On this Bacillus thioesterase, the starting binder covers the exposed edge of a β-sheet, where backbone hydrogen-bonding groups are free to pair with another strand. The binder, a 73-residue miniprotein, lays its fourth strand along that edge. All structures and binding outcomes described here are computed predictions, and none has been measured experimentally.

Target sequence: MQSKKEHLYHFTNVLDFEYICLEKKGLGFPELEEVMFSYVLSMPQGTLEFKECWISREYVEGEELRTVQVTFEDSKIKKAVRLWGSKRNIDGKVLAMTMDFLNLETKELEYEMDILKVAQKN

Starting binder sequence: MYSKMREYLKKLLERFRANGFTIESVEAERTEDDSIIVTIDLLYSNGSRFRVDIRFSRFLDDYELQEFRMRKQ

The predicted pose of the binder on its target:
């Protein structure tokens, strides 16, 4: 019981730290964090460990986008979860939010889920 | 002038220190395309090590954040 709370705290601190350090509001990162919390709380017994966070400015068809990717790994079940999102820089509109499930043994993408509609549900 | 870049890096390092990280090194390199890459090596309180790579590209009289990557080693 106590170990799950400690793991969640670790995720929250790292993710919150990255969100705060970007100093940009309206990137949609709170919605990404909320989906991550939901997913982690519903997982079977396992240990998620932070692997990587990547944030980049990209230009697609003359429009500036901010892309965010966060990867966590679970060594117990040999899977990784990768969350990524993209938003338009000029107005902060979130264009994509995706959750990828990766197999650490084969190094292949097992499943990809579009989570944008969940984040924007009105 | 590097004022936006310096302010960002100062706040970032303060944030790391406040959240259980020790700054093991900070290095900067200018690239051929006039970007600056800052590499930060971190030690977290549980013994994990991380590397942060930040790329700034020149814009007008200062540098702007273009890429931020944090990876567990």
């Amino acid at each position: 019981m106590q170990s799950k709370k400690e793991h969640l705290y670790h995720f929250t601190n790292v993710l919150d730290f990255e969100y705060i350090c970007l100093e940009k509001k309206g990137l949609g990162f709170p919605e990404l964090e909320e989906v991550m919390f939901s997913y982690v709380l519903s997982m079977p017994q396992g240990t998620l460990e932070f692997k990587e966070c990547w944030i980049s400015r990209e230009y697609v068809e003359g429009e500036e986008l901010r892309t965010v990717q966060v990867t966590f790994e679970d060594s117990k079940i040999k899977k990784a979860v990768r969350l990524w999102g993209s938003k338009r820089n000029i107005d902060g509109k979130v264009l994509a939010m995706t959750m990828d499930f990766l197999n650490l043994e084969t190094k292949e993408l097992e499943y990809e889920m579009d989570i944008l509609k969940v984040a924007q549900k009105n | 002038m590097y004022s936006k870049m310096r302010e960002y890096l100062k706040k970032l390092l303060e944030r790391f220190r406040a959240n259980g990280f020790t700054i093991e090194s900070v290095e900067a390199e200018r690239t051929e395309d006039d970007s600056i890459i800052v590499t930060i090596d971190l030690l977290y309180s549980n013994g994990s090590r991380f590397r942060v790579d930040i790329r700034f590209s020149r814009f007008l009289d200062d540098y702007e954040l273009q890429e931020f990557r944090m990876r567990k080693q």

Binder residues Q66, F68, M70 and K72 pair through their backbones with target R57, I55, C53 and K51, respectively. Between them, binder E67 and R69 lie against target W54. Each mutant is compared with the parent sequence, meaning the best design up to that point.

The mutant R15W+F68N+R69K alters R15 in the binder's first helix, which has no stable target contact, the strand-pairing F68, and R69, which rests on target W54 and forms a salt bridge with target E52. It is far less likely to bind, by the model, and has no reliable placement. Losing an aromatic ring or a guanidinium group could be responsible, but the swaps cannot be separated.

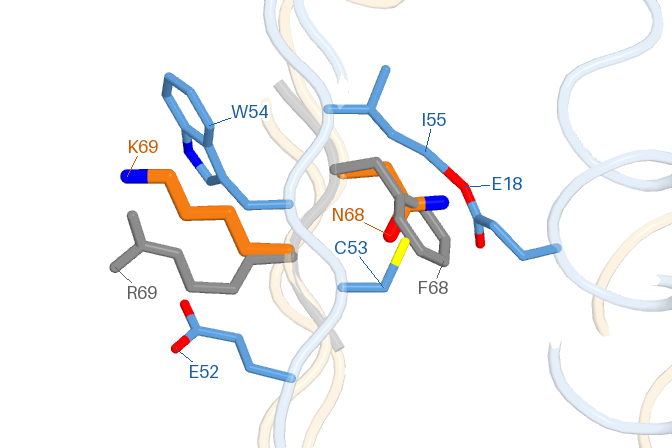
F68N and R69K are shown near target E52, W54 and I55, with old side chains gray, new ones orange and target residues blue. Throughout, dashed lines are the polar contacts of just the one model drawn; some don't hold up in repeat predictions, and the text doesn't count them.

L12M+R69F pairs a swap at a helix position without steady contacts with replacement of the arginine lying over target E52 and W54. The modelled interface deteriorates sharply, leaving no dependable pose. Phenylalanine could in principle stack on tryptophan, but it offers glutamate no opposite charge.

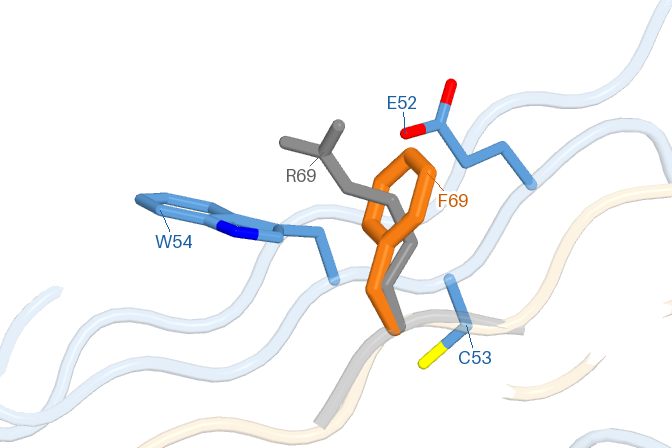
R69F is overlaid beside target E52, C53 and W54.

R69M changes only that partner of target E52 and W54. This mutant is expected to be a much weaker binder, and its position is unresolved. A long, flexible side chain without charge is apparently insufficient.

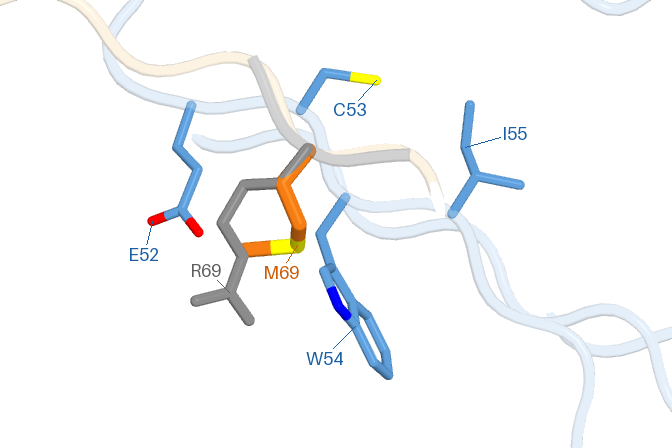
R69M is overlaid beside target E52, C53, W54 and I55.

R69F alone puts a ring in place of the same contacts. By the model, binding becomes far less likely, again without a trustworthy pose, so the earlier loss does not require L12M. Arginine probably suits this site because its flat, charged end can both lie on target W54 and pair with target E52.

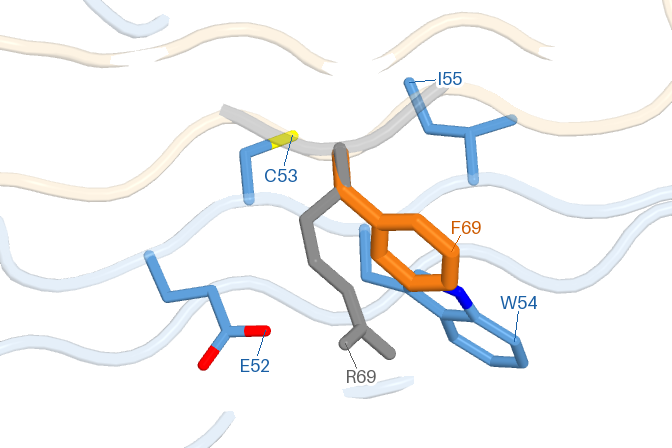
The single swap R69F appears with target E52, C53, W54 and I55.

R15I replaces the helix arginine that makes no lasting contact with the target. The modelled interface is essentially unchanged in quality, and the parent sequence stays. I15 also finds no steady partner, and a new salt bridge between binder R71 and target E52 brings no evident benefit.

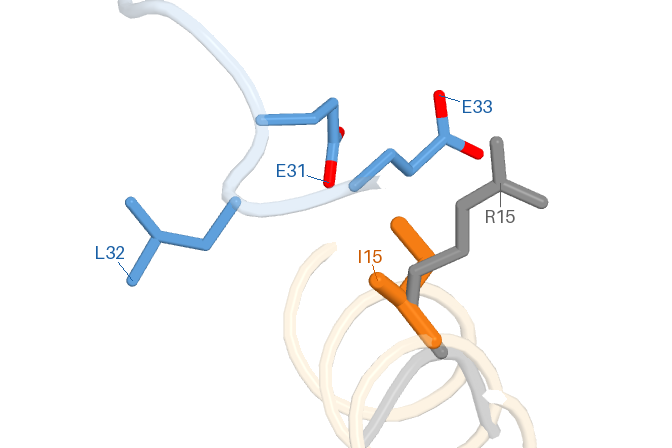
R15I is drawn with target E31, L32 and E33.

In F16L+M70F, the old helix residue F16 has no consistent contact, while M70 pairs with target C53 and leans on target F50. The mutant is expected to be a stronger binder and becomes the parent sequence. F70 keeps the same partners, L16 stays clear of the target, and binder R71 gains a salt bridge to target E52. Aromatic packing against target F50 may help, although neither swap is isolated.

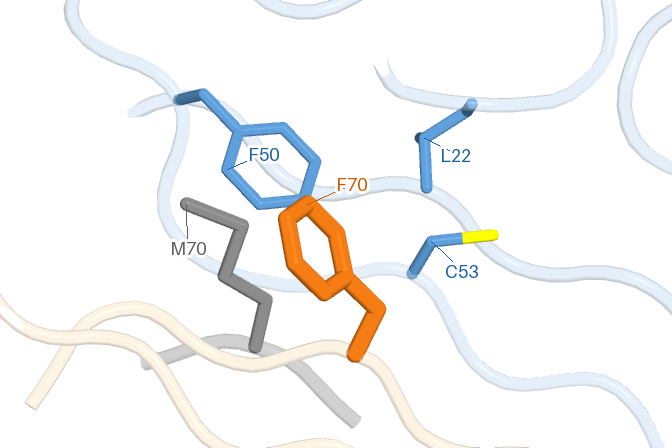
M70F is shown among target L22, F50 and C53.

Q66R alters a strand residue that pairs with the backbone of target R57 and rests against that residue. The modelled interface improves, and the swap is carried forward. In a shifted pose, R66 keeps those contacts, reaches target Y59 and forms a salt bridge with target E64, while binder R71 meets target K51. These gains presumably outweigh the repulsion from target R57.

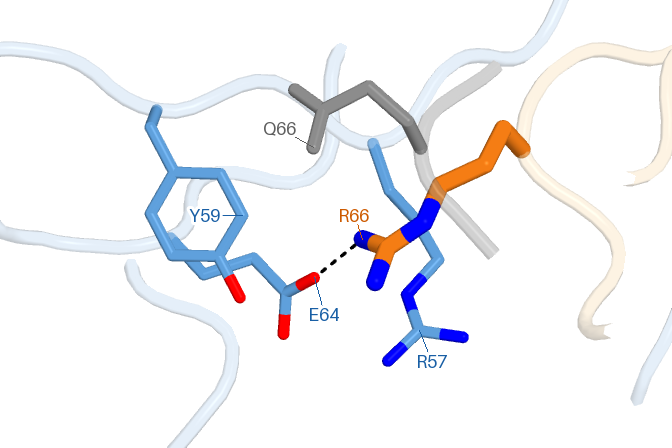
Q66R is shown with target R57, Y59 and E64.

R15M+E67L+K72L removes three charges. In the parent sequence, R15 grazes target E18 and K24, E67 hydrogen-bonds to target W54, and K72 pairs with target K51 and forms a salt bridge with target E49. The model finds this mutant much less likely to bind and cannot place it reliably. Lost polar contacts along the strand are a plausible cause.

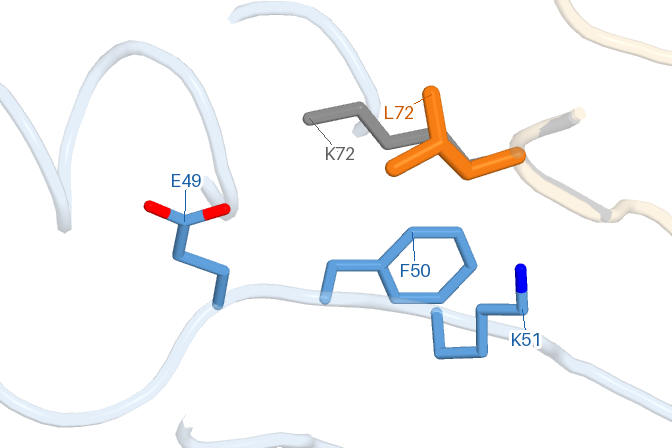
K72L is overlaid beside target E49, F50 and K51.

E67K+F68Q reverses the charge next to target W54 and replaces a ring that now sits against target I20 and I55. A far weaker binder is expected, with no settled pose. Lysine cannot accept a hydrogen bond from tryptophan, and glutamine offers less nonpolar surface, so either swap could contribute.

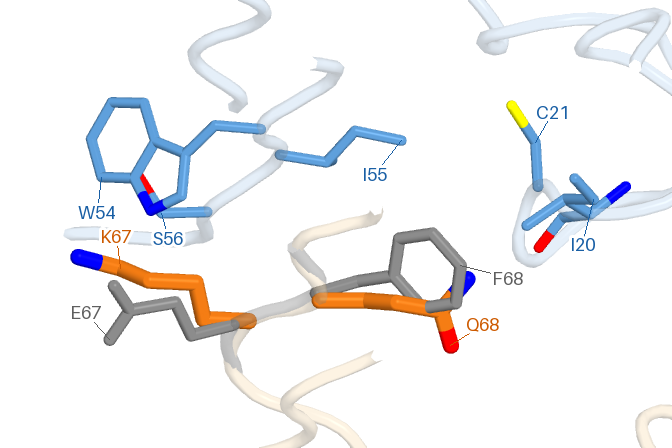
E67K and F68Q appear with target I20, W54, I55 and S56.

E67Q turns the acid that contacts target W54 into an amide of similar size. The modelled interface deteriorates severely, and no convincing arrangement remains. This suggests that the carboxylate itself matters, perhaps as a stronger acceptor for the indole NH.

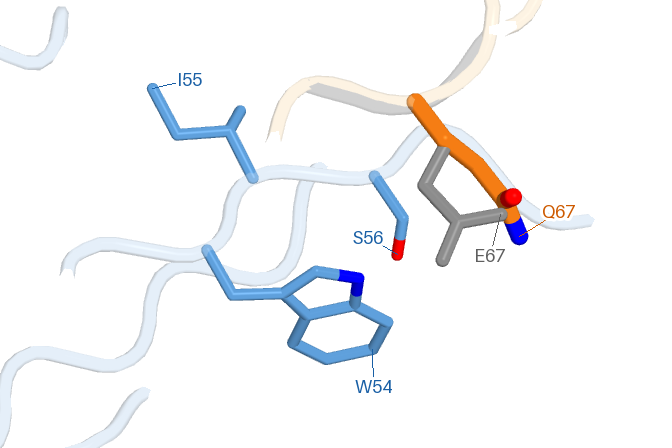
E67Q is overlaid beside target W54, I55 and S56.

R66D puts a short acid where arginine touches target R57, Y59 and E64. This mutant is less likely to bind, by the model. The pose moves, D66 retains only the backbone pairing with target R57, and binder R71 leaves target K51. Reaching target Y59 and E64 seems more valuable than complementing the charge of R57.

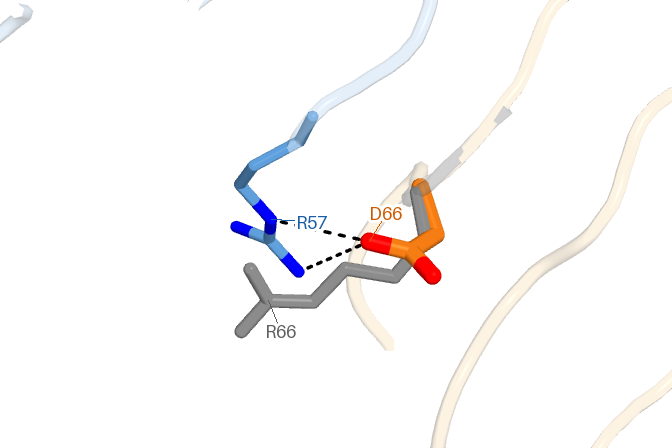
R66D is drawn with target R57.

N19H+E64D+F70M changes binder N19, which brushes target V14 and Y19, binder E64, which skims target R57, and F70, which nestles against target L15, I20 and F50. The result is expected to be a stronger binder and is adopted as the parent sequence. The binder repositions, bringing its first helix against a helical face of the target. H19 hydrogen-bonds to target E34 and contacts target F37 and L41, while M70 meets target F37 and V40. Binder Y8 gains target E33 and binder L12 gains target F37, although R69 and R71 give up some packing along the strand. Histidine may stabilize this arrangement, but no single swap can be credited, and D64 remains marginal to the interface.

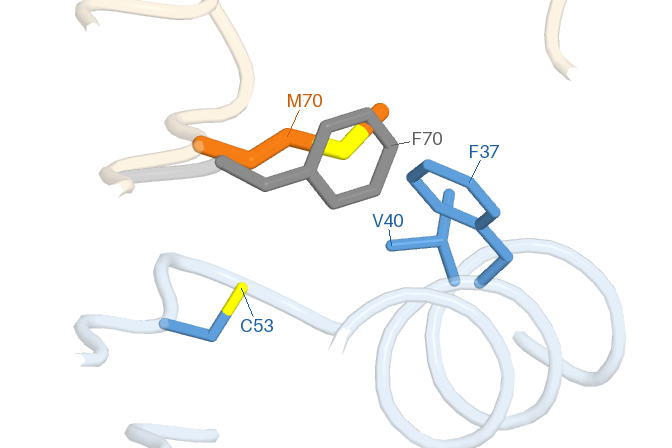
F70M is drawn with target F37, V40 and C53.

Y8K+R15K acts on that binder helix, where Y8 hydrogen-bonds to target E33, and R15 now lies on target P30 and forms salt bridges with target E33 and E34. Binding is far less likely, by the model. Neither lysine holds a contact, and as the pose shifts, binder L12 and L16 leave target F37 and H19 loses its bond to target E34. Positive charge alone apparently cannot hold this acidic patch.

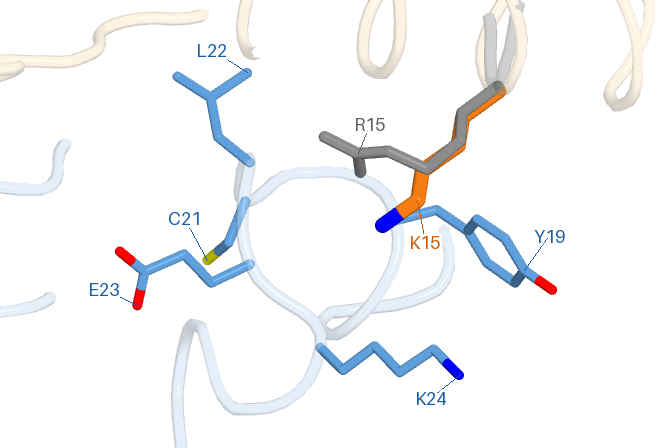
R15K is drawn with target Y19, C21, L22, E23 and K24.

M70W+K72M replaces the methionine against target F37 and V40 and the lysine paired with target K51. The modelled interface deteriorates greatly. Both backbone pairings survive, but W70 lies against target F17 and F50 in an altered pose, and binder Y8 and L12 lose their partners. The indole may be too bulky for the space beside the target helix, although K72M could also matter.

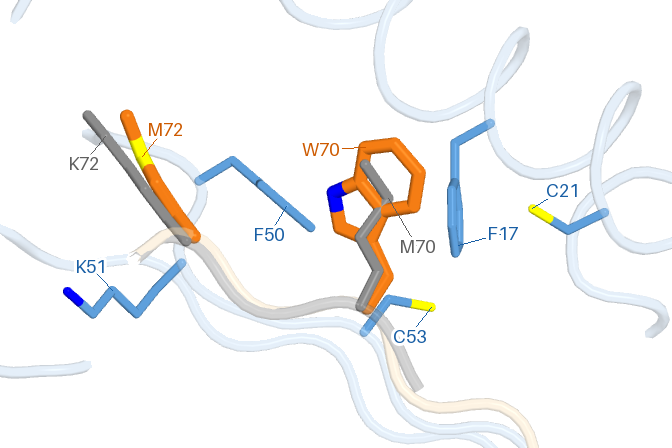
M70W and K72M appear with target F17, F50, K51 and C53.

L12Y+E67D+F68Y affects L12 on target F37, E67 on target W54 and S56, and F68 among target F29, E33, F37 and I55. The mutant is expected to be a much weaker binder. In the displaced pose, Y12 has no stable partner, D67 loses the hydrogen bond, Y68 keeps only target I55, and binder R15 leaves target P30 and E33. The shorter acid may fall short of W54, and the tyrosines may fit poorly at nonpolar sites.

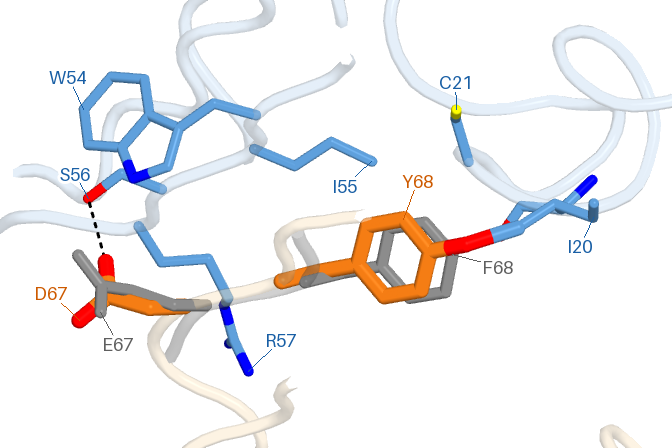
E67D and F68Y appear with target I20, W54, I55 and S56.

M70V shortens the side chain touching target F37 and V40. By the model, this mutant is far less likely to bind. V70 keeps its backbone pairing but settles on target F50 and C53, while the binder shifts and its Y8 and L12 disengage. Since phenylalanine is accommodated in an earlier pose, methionine's reach and flexibility probably matter specifically when the helices meet.

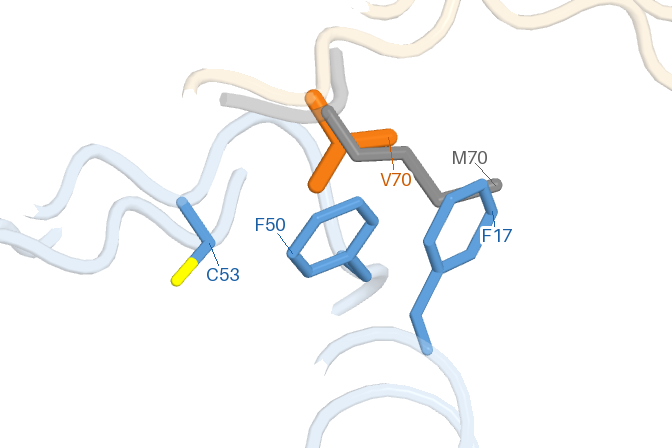
M70V is drawn with target F17, F50 and C53.

The best design overall carries F16L+N19H+E64D+Q66R, with the original methionine restored at position 70. It is expected to be a much stronger binder than the starting design, and its interface is predicted with confidence.

Final binder sequence: MYSKMREYLKKLLERLRAHGFTIESVEAERTEDDSIIVTIDLLYSNGSRFRVDIRFSRFLDDYDLREFRMRKQ

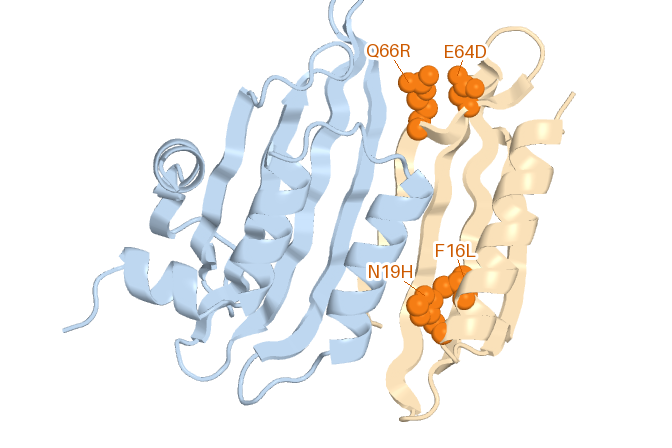
The final complex is shown with the target pale blue, the binder pale orange and the side chains that differ from the start as orange spheres.

The predictions favor a binder that pairs with the target's edge strand through positions 66, 68, 70 and 72 and also covers the neighboring helix. Along the strand, they favor arginine at 66 for target Y59 and E64, glutamate at 67 for target W54, and arginine at 69 for target E52 and W54. The target's nonpolar patch of F29, F37, V40 and L41 is met by a phenyl ring at 68, a flexible methionine at 70 and leucines at 12 and 16, supported by binder F21, Y44, F50 and L65. The acidic target residues E33 and E34 are met by binder Y8, R15 and H19.

Single swaps argue against neutralizing position 67, making 69 nonpolar, placing a short acid at 66 or shortening 70 to valine. With less certainty, because the swaps come in combination, the predictions also disfavor polar groups at 68, tryptophan at 70 and lysines at 8 and 15.